User: The target is a lipocalin/cytosolic fatty-acid binding domain-containing protein from a Gammaproteobacteria bacterium: MTNLRGTWYAVGVSGDTQAGQMDETVRCKIVVSSTGAIPATGSSCYVRDYTGLSTKSIPSGSLSVSSACAVTGSLRMCQSGTCDTFRVQHAQMAKDYFTFTLVGYYLSDPDVVAFLDVVKQ

The starting binder is a nanobody: QVKLEESGGGLVQAGGSLRLSCAASERTLSDYPMAWFRQAPGAEREFVAVISSNDGFAYYADSVKGRFTISRDNAKVTVYLQMNNLKREDTAVYFCAVLRRSSNLDLERRVLYWGQGTQVTVSS

How does it sit?

Expert: Mostly on CDR3, numbering each chain sequentially rather than by an antibody scheme. The binder's Arg100 to Leu105 and Arg109 meet a largely polar surface that includes the target's Asp16, Glu24, Asp49, Tyr50, Lys56 and Gln79. In CDR2, Phe57 and Tyr59 lie against the target's loop from Leu107 to Pro110. All structures and binding effects here are a model's predictions, not measurements.

User: The first trial pairs p.Asn104Ala with p.Leu105Arg. Asn104 hydrogen-bonds to the target's Asp49 and Gln79, and Leu105 nestles against its Cys78, Gln79 and Thr82 to Asp84. How does predicted binding compare with the template, meaning the best design so far?

Expert: It is far weaker, and no reliable pose emerges. Removing a polar group and putting a charge in a leucine's niche could each be responsible.

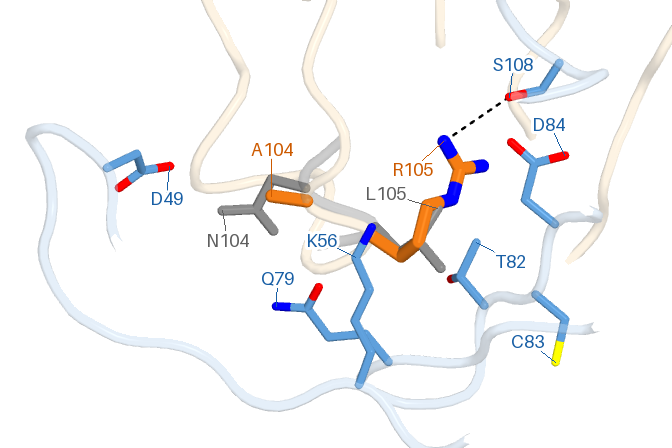
The substitutions p.Asn104Ala and p.Leu105Arg near the target's Asp49, Gln79 and Asp84, with old side chains gray, new ones orange and target residues blue. Each close-up shows one of several predicted models, with close polar atoms joined by dashes; the text counts only contacts that most of the models share.

User: Next are p.Arg100Ser and p.Ser103Tyr. Arg100 hydrogen-bonds to the target's Tyr50, and Ser103 to its Glu24 and Lys56. Is this predicted to be a poorer binder?

Expert: Yes, much poorer, with no dependable placement. Tyrosine may be too large for the serine's site, though the pairing leaves the cause open.

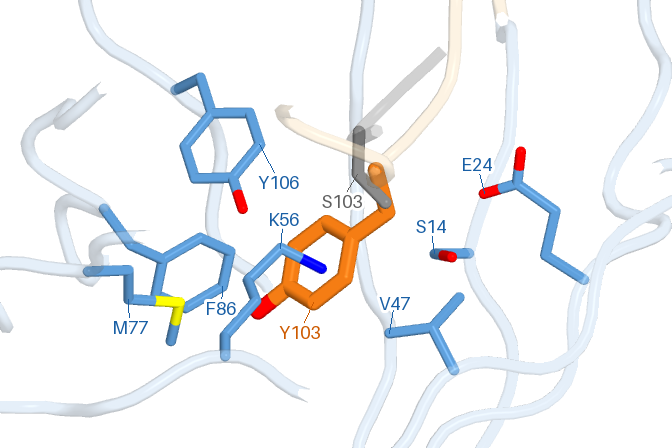
The substitution p.Ser103Tyr among the target's Glu24, Lys56 and Tyr106.

User: Arg101 forms a salt bridge with the target's Asp16 and a hydrogen bond with its Gln18. Which way would p.Arg101Ile with p.Asn104Gln move predicted binding?

Expert: Downward. Ile101 touches the target's Asp16, Asp111 and Val112 but cannot make those polar bonds. Gln104 keeps Asp49 and loses Gln79, as neighboring Leu105 loses its backbone bond to Gln79. Either substitution could explain the drop.

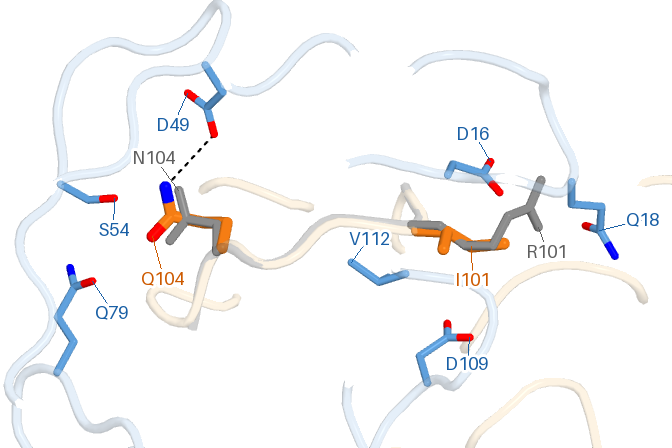
The substitutions p.Arg101Ile and p.Asn104Gln near the target's Asp16, Gln18, Asp49 and Gln79.

User: Ser52 only grazes the target's Ser108, and Asn54 its Asp111. Are p.Ser52Gly and p.Asn54Ser likely to harm binding?

Expert: No, they are predicted to be neutral, so the template stays. The contacts remain marginal, suggesting that neither side chain contributes much in this design.

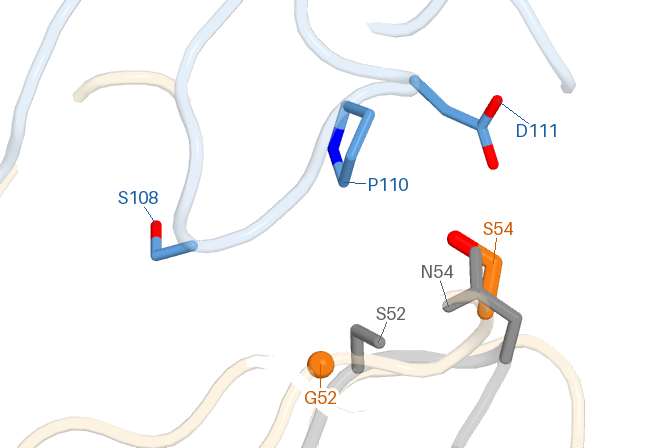
The substitutions p.Ser52Gly and p.Asn54Ser beside the target's Ser108, Pro110 and Asp111.

User: Asp31 brushes the target's Gln18, and Leu105 fills its niche by Cys78 and Cys83. Does p.Asp31Asn with p.Leu105His outperform the template in prediction?

Expert: No, it underperforms. Asn31 has no consistent partner, and His105 keeps the backbone bond to the target's Gln79 but loses both cysteines. A polar ring probably fits there less well than leucine.

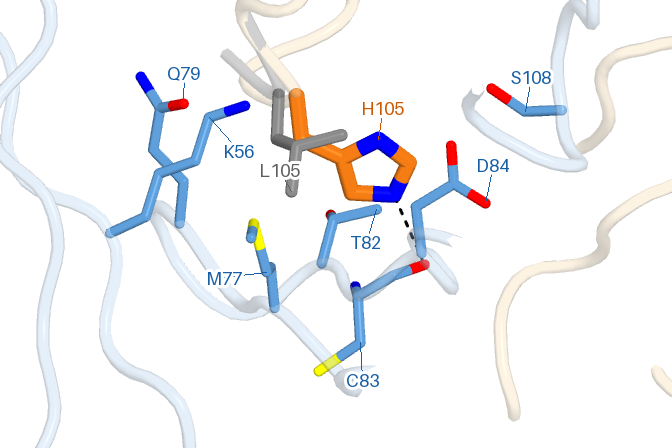
The substitution p.Leu105His near the target's Gln79, Thr82, Cys83 and Asp84.

User: Take p.Arg100Ile and p.Asn104Lys, replacing the partners of the target's Tyr50 and of its Asp49 and Gln79. How does predicted binding compare?

Expert: It is about the same, and the template stands. Ile100 hardly reaches Tyr50, while Lys104 forms a salt bridge with Asp49 and hydrogen-bonds to the target's Thr51 and Gly52 backbone. These gains may offset losses at Tyr50 and Gln79.

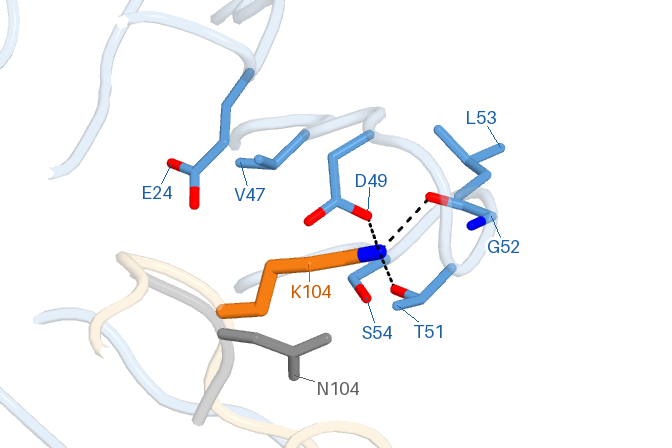
The substitution p.Asn104Lys near the target's Val47, Asp49, Thr51 and Gly52.

User: Tyr59 lies against the target's Leu107 and Ser108, bonding to the Leu107 backbone, and Arg109 hydrogen-bonds to its Thr51 and Ser54. Do p.Tyr59Leu and p.Arg109Lys give a poorer predicted binder?

Expert: No, a better one, and both enter the template. Leu59 rests on Ser108, while Lys109 touches Thr51 and bonds through its backbone to the target's Tyr50. Slimmer side chains may seat more easily, but neither can be credited alone.

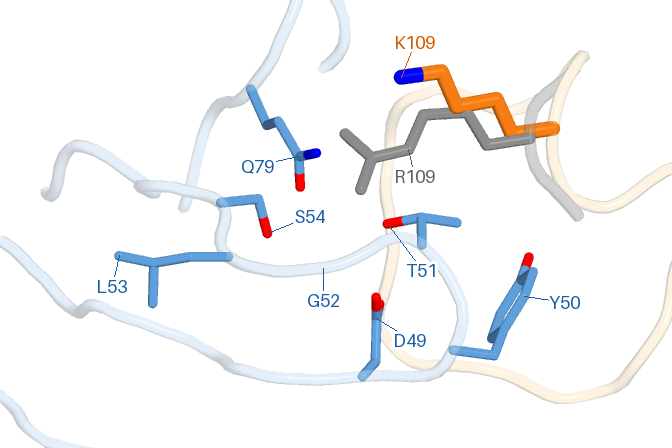
The substitution p.Arg109Lys beside the target's Tyr50, Thr51 and Ser54.

User: Ser102 hydrogen-bonds to the target's Glu24 and Asp109, and Leu105 still lies by its cysteines. Where would p.Ser102Tyr with p.Leu105Asn send predicted binding?

Expert: Sharply down, leaving no trustworthy pose. Added bulk at 102, lost hydrophobic contact at 105, or both may be responsible.

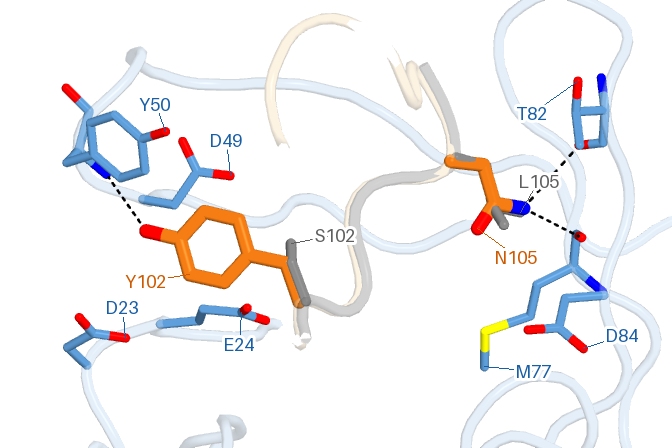
The substitutions p.Ser102Tyr and p.Leu105Asn near the target's Glu24, Met77, Thr82 and Asp84.

User: Asp106 just leans on the target's Ser80. Is p.Asp106Gly likely to be harmful?

Expert: Yes, the predicted harm is large. The pose shifts, Gly106 only skims the target's Gln79, and the binder's Leu107 leaves the target's Thr82. Aspartate may help hold CDR3 in a shape that flexible glycine cannot maintain.

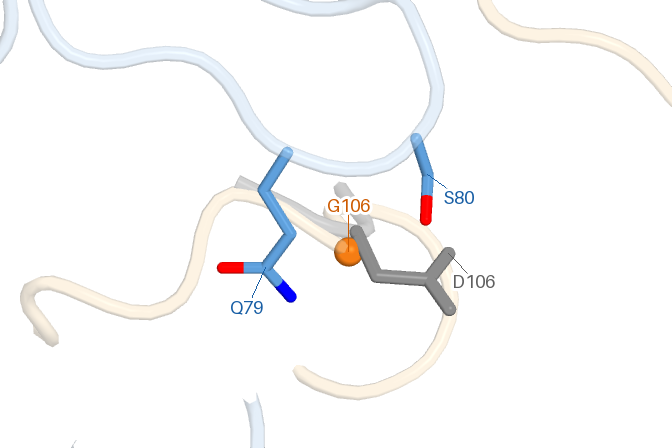
The substitution p.Asp106Gly beside the target's Gln79 and Ser80.

User: Leu59 touches the target's Ser108, and Ser103 holds its Glu24 and Lys56. Is p.Leu59Tyr with p.Ser103Arg expected to outperform the template?

Expert: No, it falls far short, with no credible pose. The starting design docks with Tyr59, so suspicion falls on Arg103, another large residue in the serine's site.

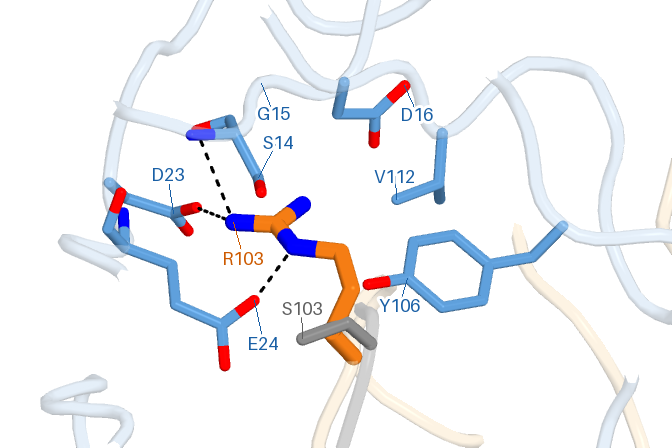
The substitution p.Ser103Arg among the target's Asp16, Glu24 and Tyr106.

User: Ser103 makes those bonds through both side chain and backbone, and touches the target's Tyr106. How does p.Ser103Ala alone compare?

Expert: It is predicted to bind more weakly. Alanine keeps the backbone bonds and the Tyr106 contact, but loses the side-chain bonds to Glu24 and Lys56. Small size seems to preserve the pose, while the hydroxyl adds grip.

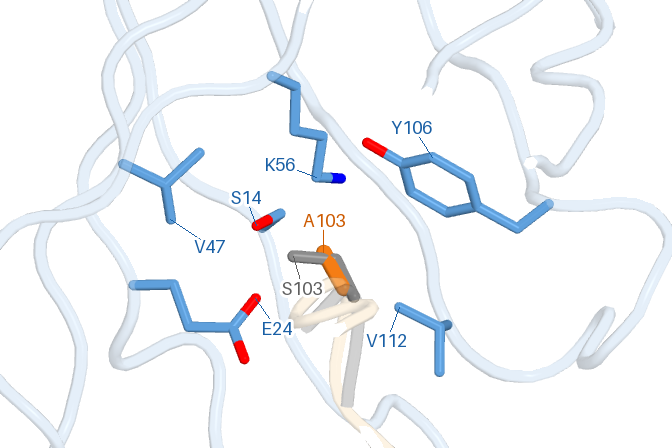
The substitution p.Ser103Ala among the target's Glu24, Lys56 and Tyr106.

User: Ser52 now sits against the target's Ser108. Is p.Ser52Arg a poorer binder in the model?

Expert: Yes, poorer. Arg52 gains hydrogen bonds to the target's Leu107 and Ser108 backbone, but the binder's Arg110 loses its salt bridge with the target's Asp109, and the binder's Leu107 leaves Thr82. Accommodating the long side chain may cost more than it brings.

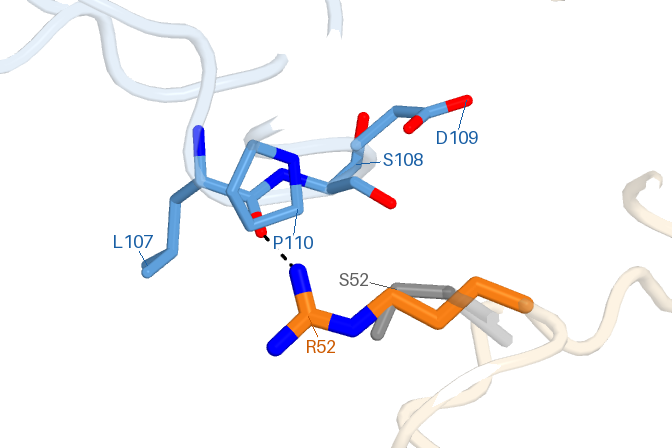
The substitution p.Ser52Arg against the target's loop from Leu107 to Pro110.

User: Phe57 lies on the target's Leu107 and Ser108, and Arg110 has that bridge to Asp109. In what direction would p.Phe57Met with p.Arg110His move predicted binding?

Expert: Upward, and both join the template. Met57 makes a backbone-to-backbone hydrogen bond with the target's Leu107, and His110 bonds to its Tyr50. The binder's Ser52 and Asn54 gain bonds to the target's Ser108 backbone and Asp109, respectively. Flexible methionine may let CDR2 settle closer, although CDR3 sheds some contacts.

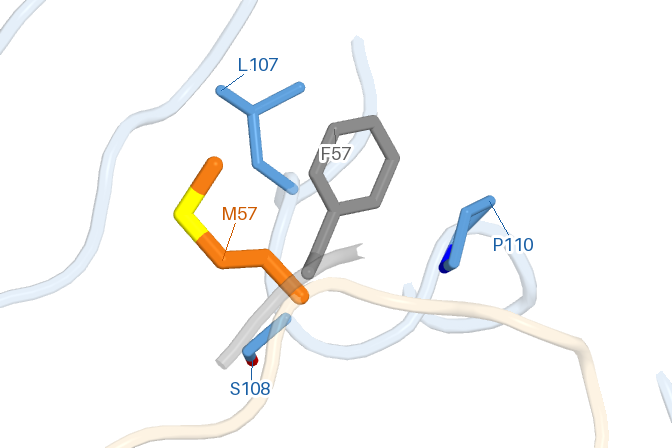
The substitution p.Phe57Met near the target's Leu107, Ser108 and Pro110.

User: Asp31 still skims the target's Gln18, and Leu59 now touches its Asp84 and Ser108. Are p.Asp31Lys and p.Leu59Tyr likely to hurt?

Expert: Yes, predicted binding falls steeply. Lys31 remains peripheral, Tyr59 only brushes the target's Cys83, and the binder's Met57 and Ser52 lose their bonds to the target loop. The larger ring probably unseats CDR2, though a contribution from Lys31 is possible.

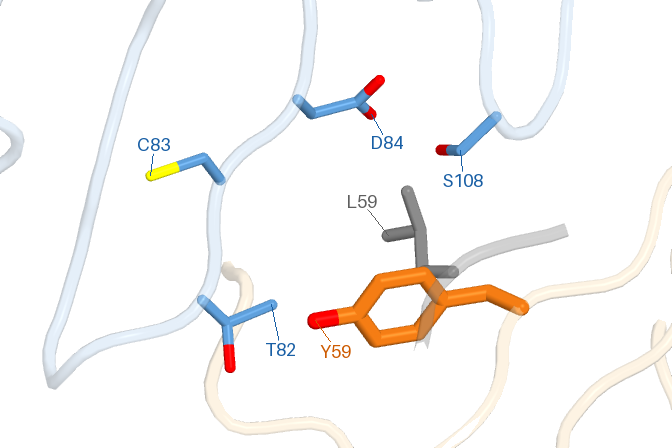
The substitution p.Leu59Tyr near the target's Cys83, Asp84 and Ser108.

User: With Asp31 near the target's Gln18 and Leu105 against its Gln79 and Thr82 to Asp84, does p.Asp31Asn with p.Leu105Asn beat the template in prediction?

Expert: No, it does far worse. Asn31 stays marginal, while Asn105 keeps only Gln79. A short polar side chain probably leaves the niche unfilled, although position 105 is never changed alone.

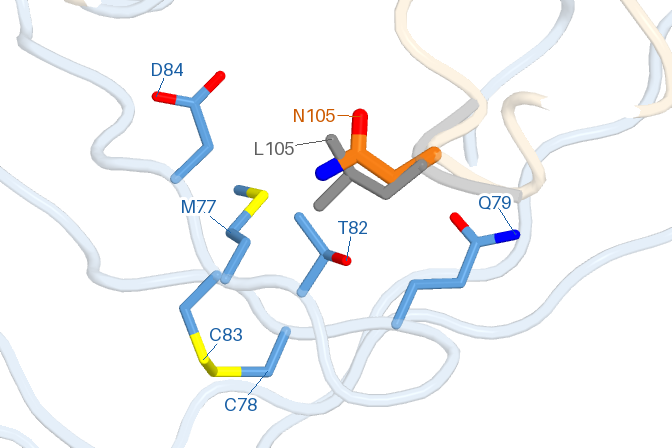
The substitution p.Leu105Asn near the target's Gln79, Thr82, Cys83 and Asp84.

User: His110 rests on the target's Tyr50 and hydrogen-bonds to it. How does the reversal, p.His110Arg, compare?

Expert: It is predicted to bind more tightly and becomes the template. Arg110 scarcely touches Tyr50, so its own contacts do not explain the gain, but Leu105 regains the target's Cys78 and Asp106 its Ser80. With histidine gone, the advance over the Phe57 template belongs to p.Phe57Met.

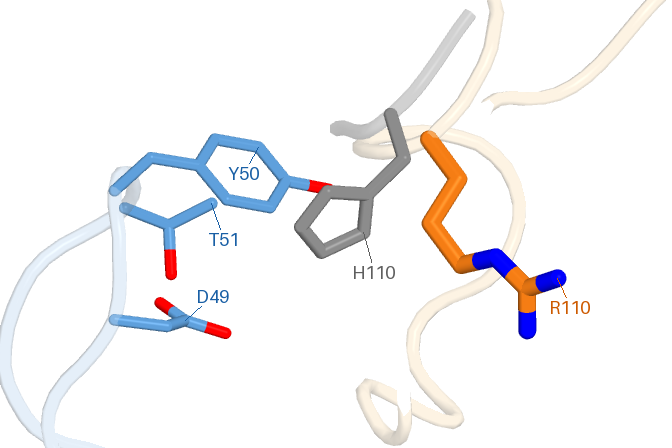
The substitution p.His110Arg near the target's Asp49, Tyr50 and Thr51.

User: Gly56 lightly touches the target's loop from Leu107 to Pro110. Is p.Gly56Leu a poorer predicted binder?

Expert: Yes, far poorer. Leu56 finds no lasting contact, and the binder's Ser52 and Asn54 lose their hold on the target's Ser108 and Asp109. Glycine probably allows a close approach or backbone turn that leucine cannot.

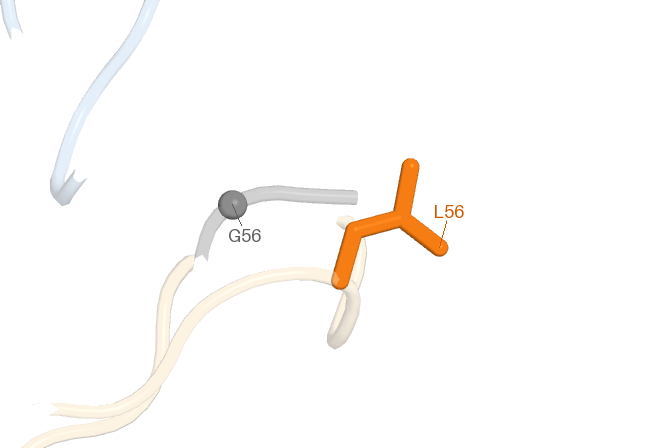
The substitution p.Gly56Leu, with the old binder laid onto the new pose and no target residue near enough to draw.

User: Which design is best overall, and what does this target want?

Expert: The best carries p.Phe57Met, p.Tyr59Leu and p.Arg109Lys, and is predicted to bind far better than the start, with a confidently modelled interface: QVKLEESGGGLVQAGGSLRLSCAASERTLSDYPMAWFRQAPGAEREFVAVISSNDGMALYADSVKGRFTISRDNAKVTVYLQMNNLKREDTAVYFCAVLRRSSNLDLEKRVLYWGQGTQVTVSS

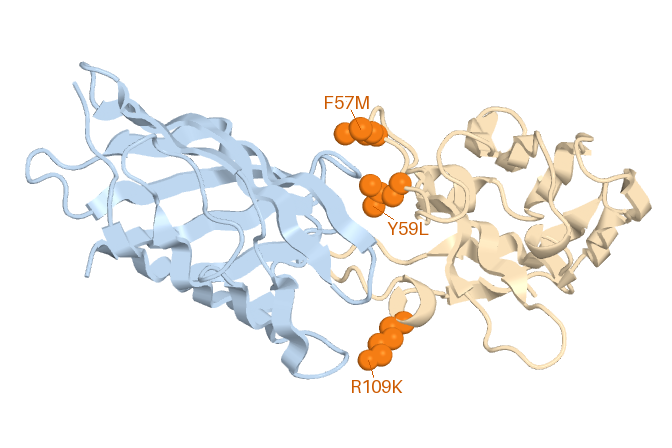
The final complex, with the target pale blue, the binder pale orange and side chains that differ from the start as orange spheres.

In CDR3, the predictions favor a small hydroxyl at 103 for the target's Glu24 and Lys56, and Asp106 rather than glycine. Paired substitutions suggest, less firmly, keeping Arg101 for the target's acidic Asp16 and Asp109, Ser102 for its Glu24, a hydrogen-bond donor at 104 for its Asp49, and hydrophobic Leu105 by its cysteines. The binder's Lys109 sits by the target's Thr51, and arginine is preferred to histidine at 110.

In CDR2, they favor a close fit to the target's Leu107 to Pro110 loop, with a small residue at 52, glycine at 56, methionine at 57 and probably leucine at 59. They argue against bulk at 52, 56 and 103, probably against polar residues at 105, and against adding a hydrogen bond at the expense of contacts elsewhere.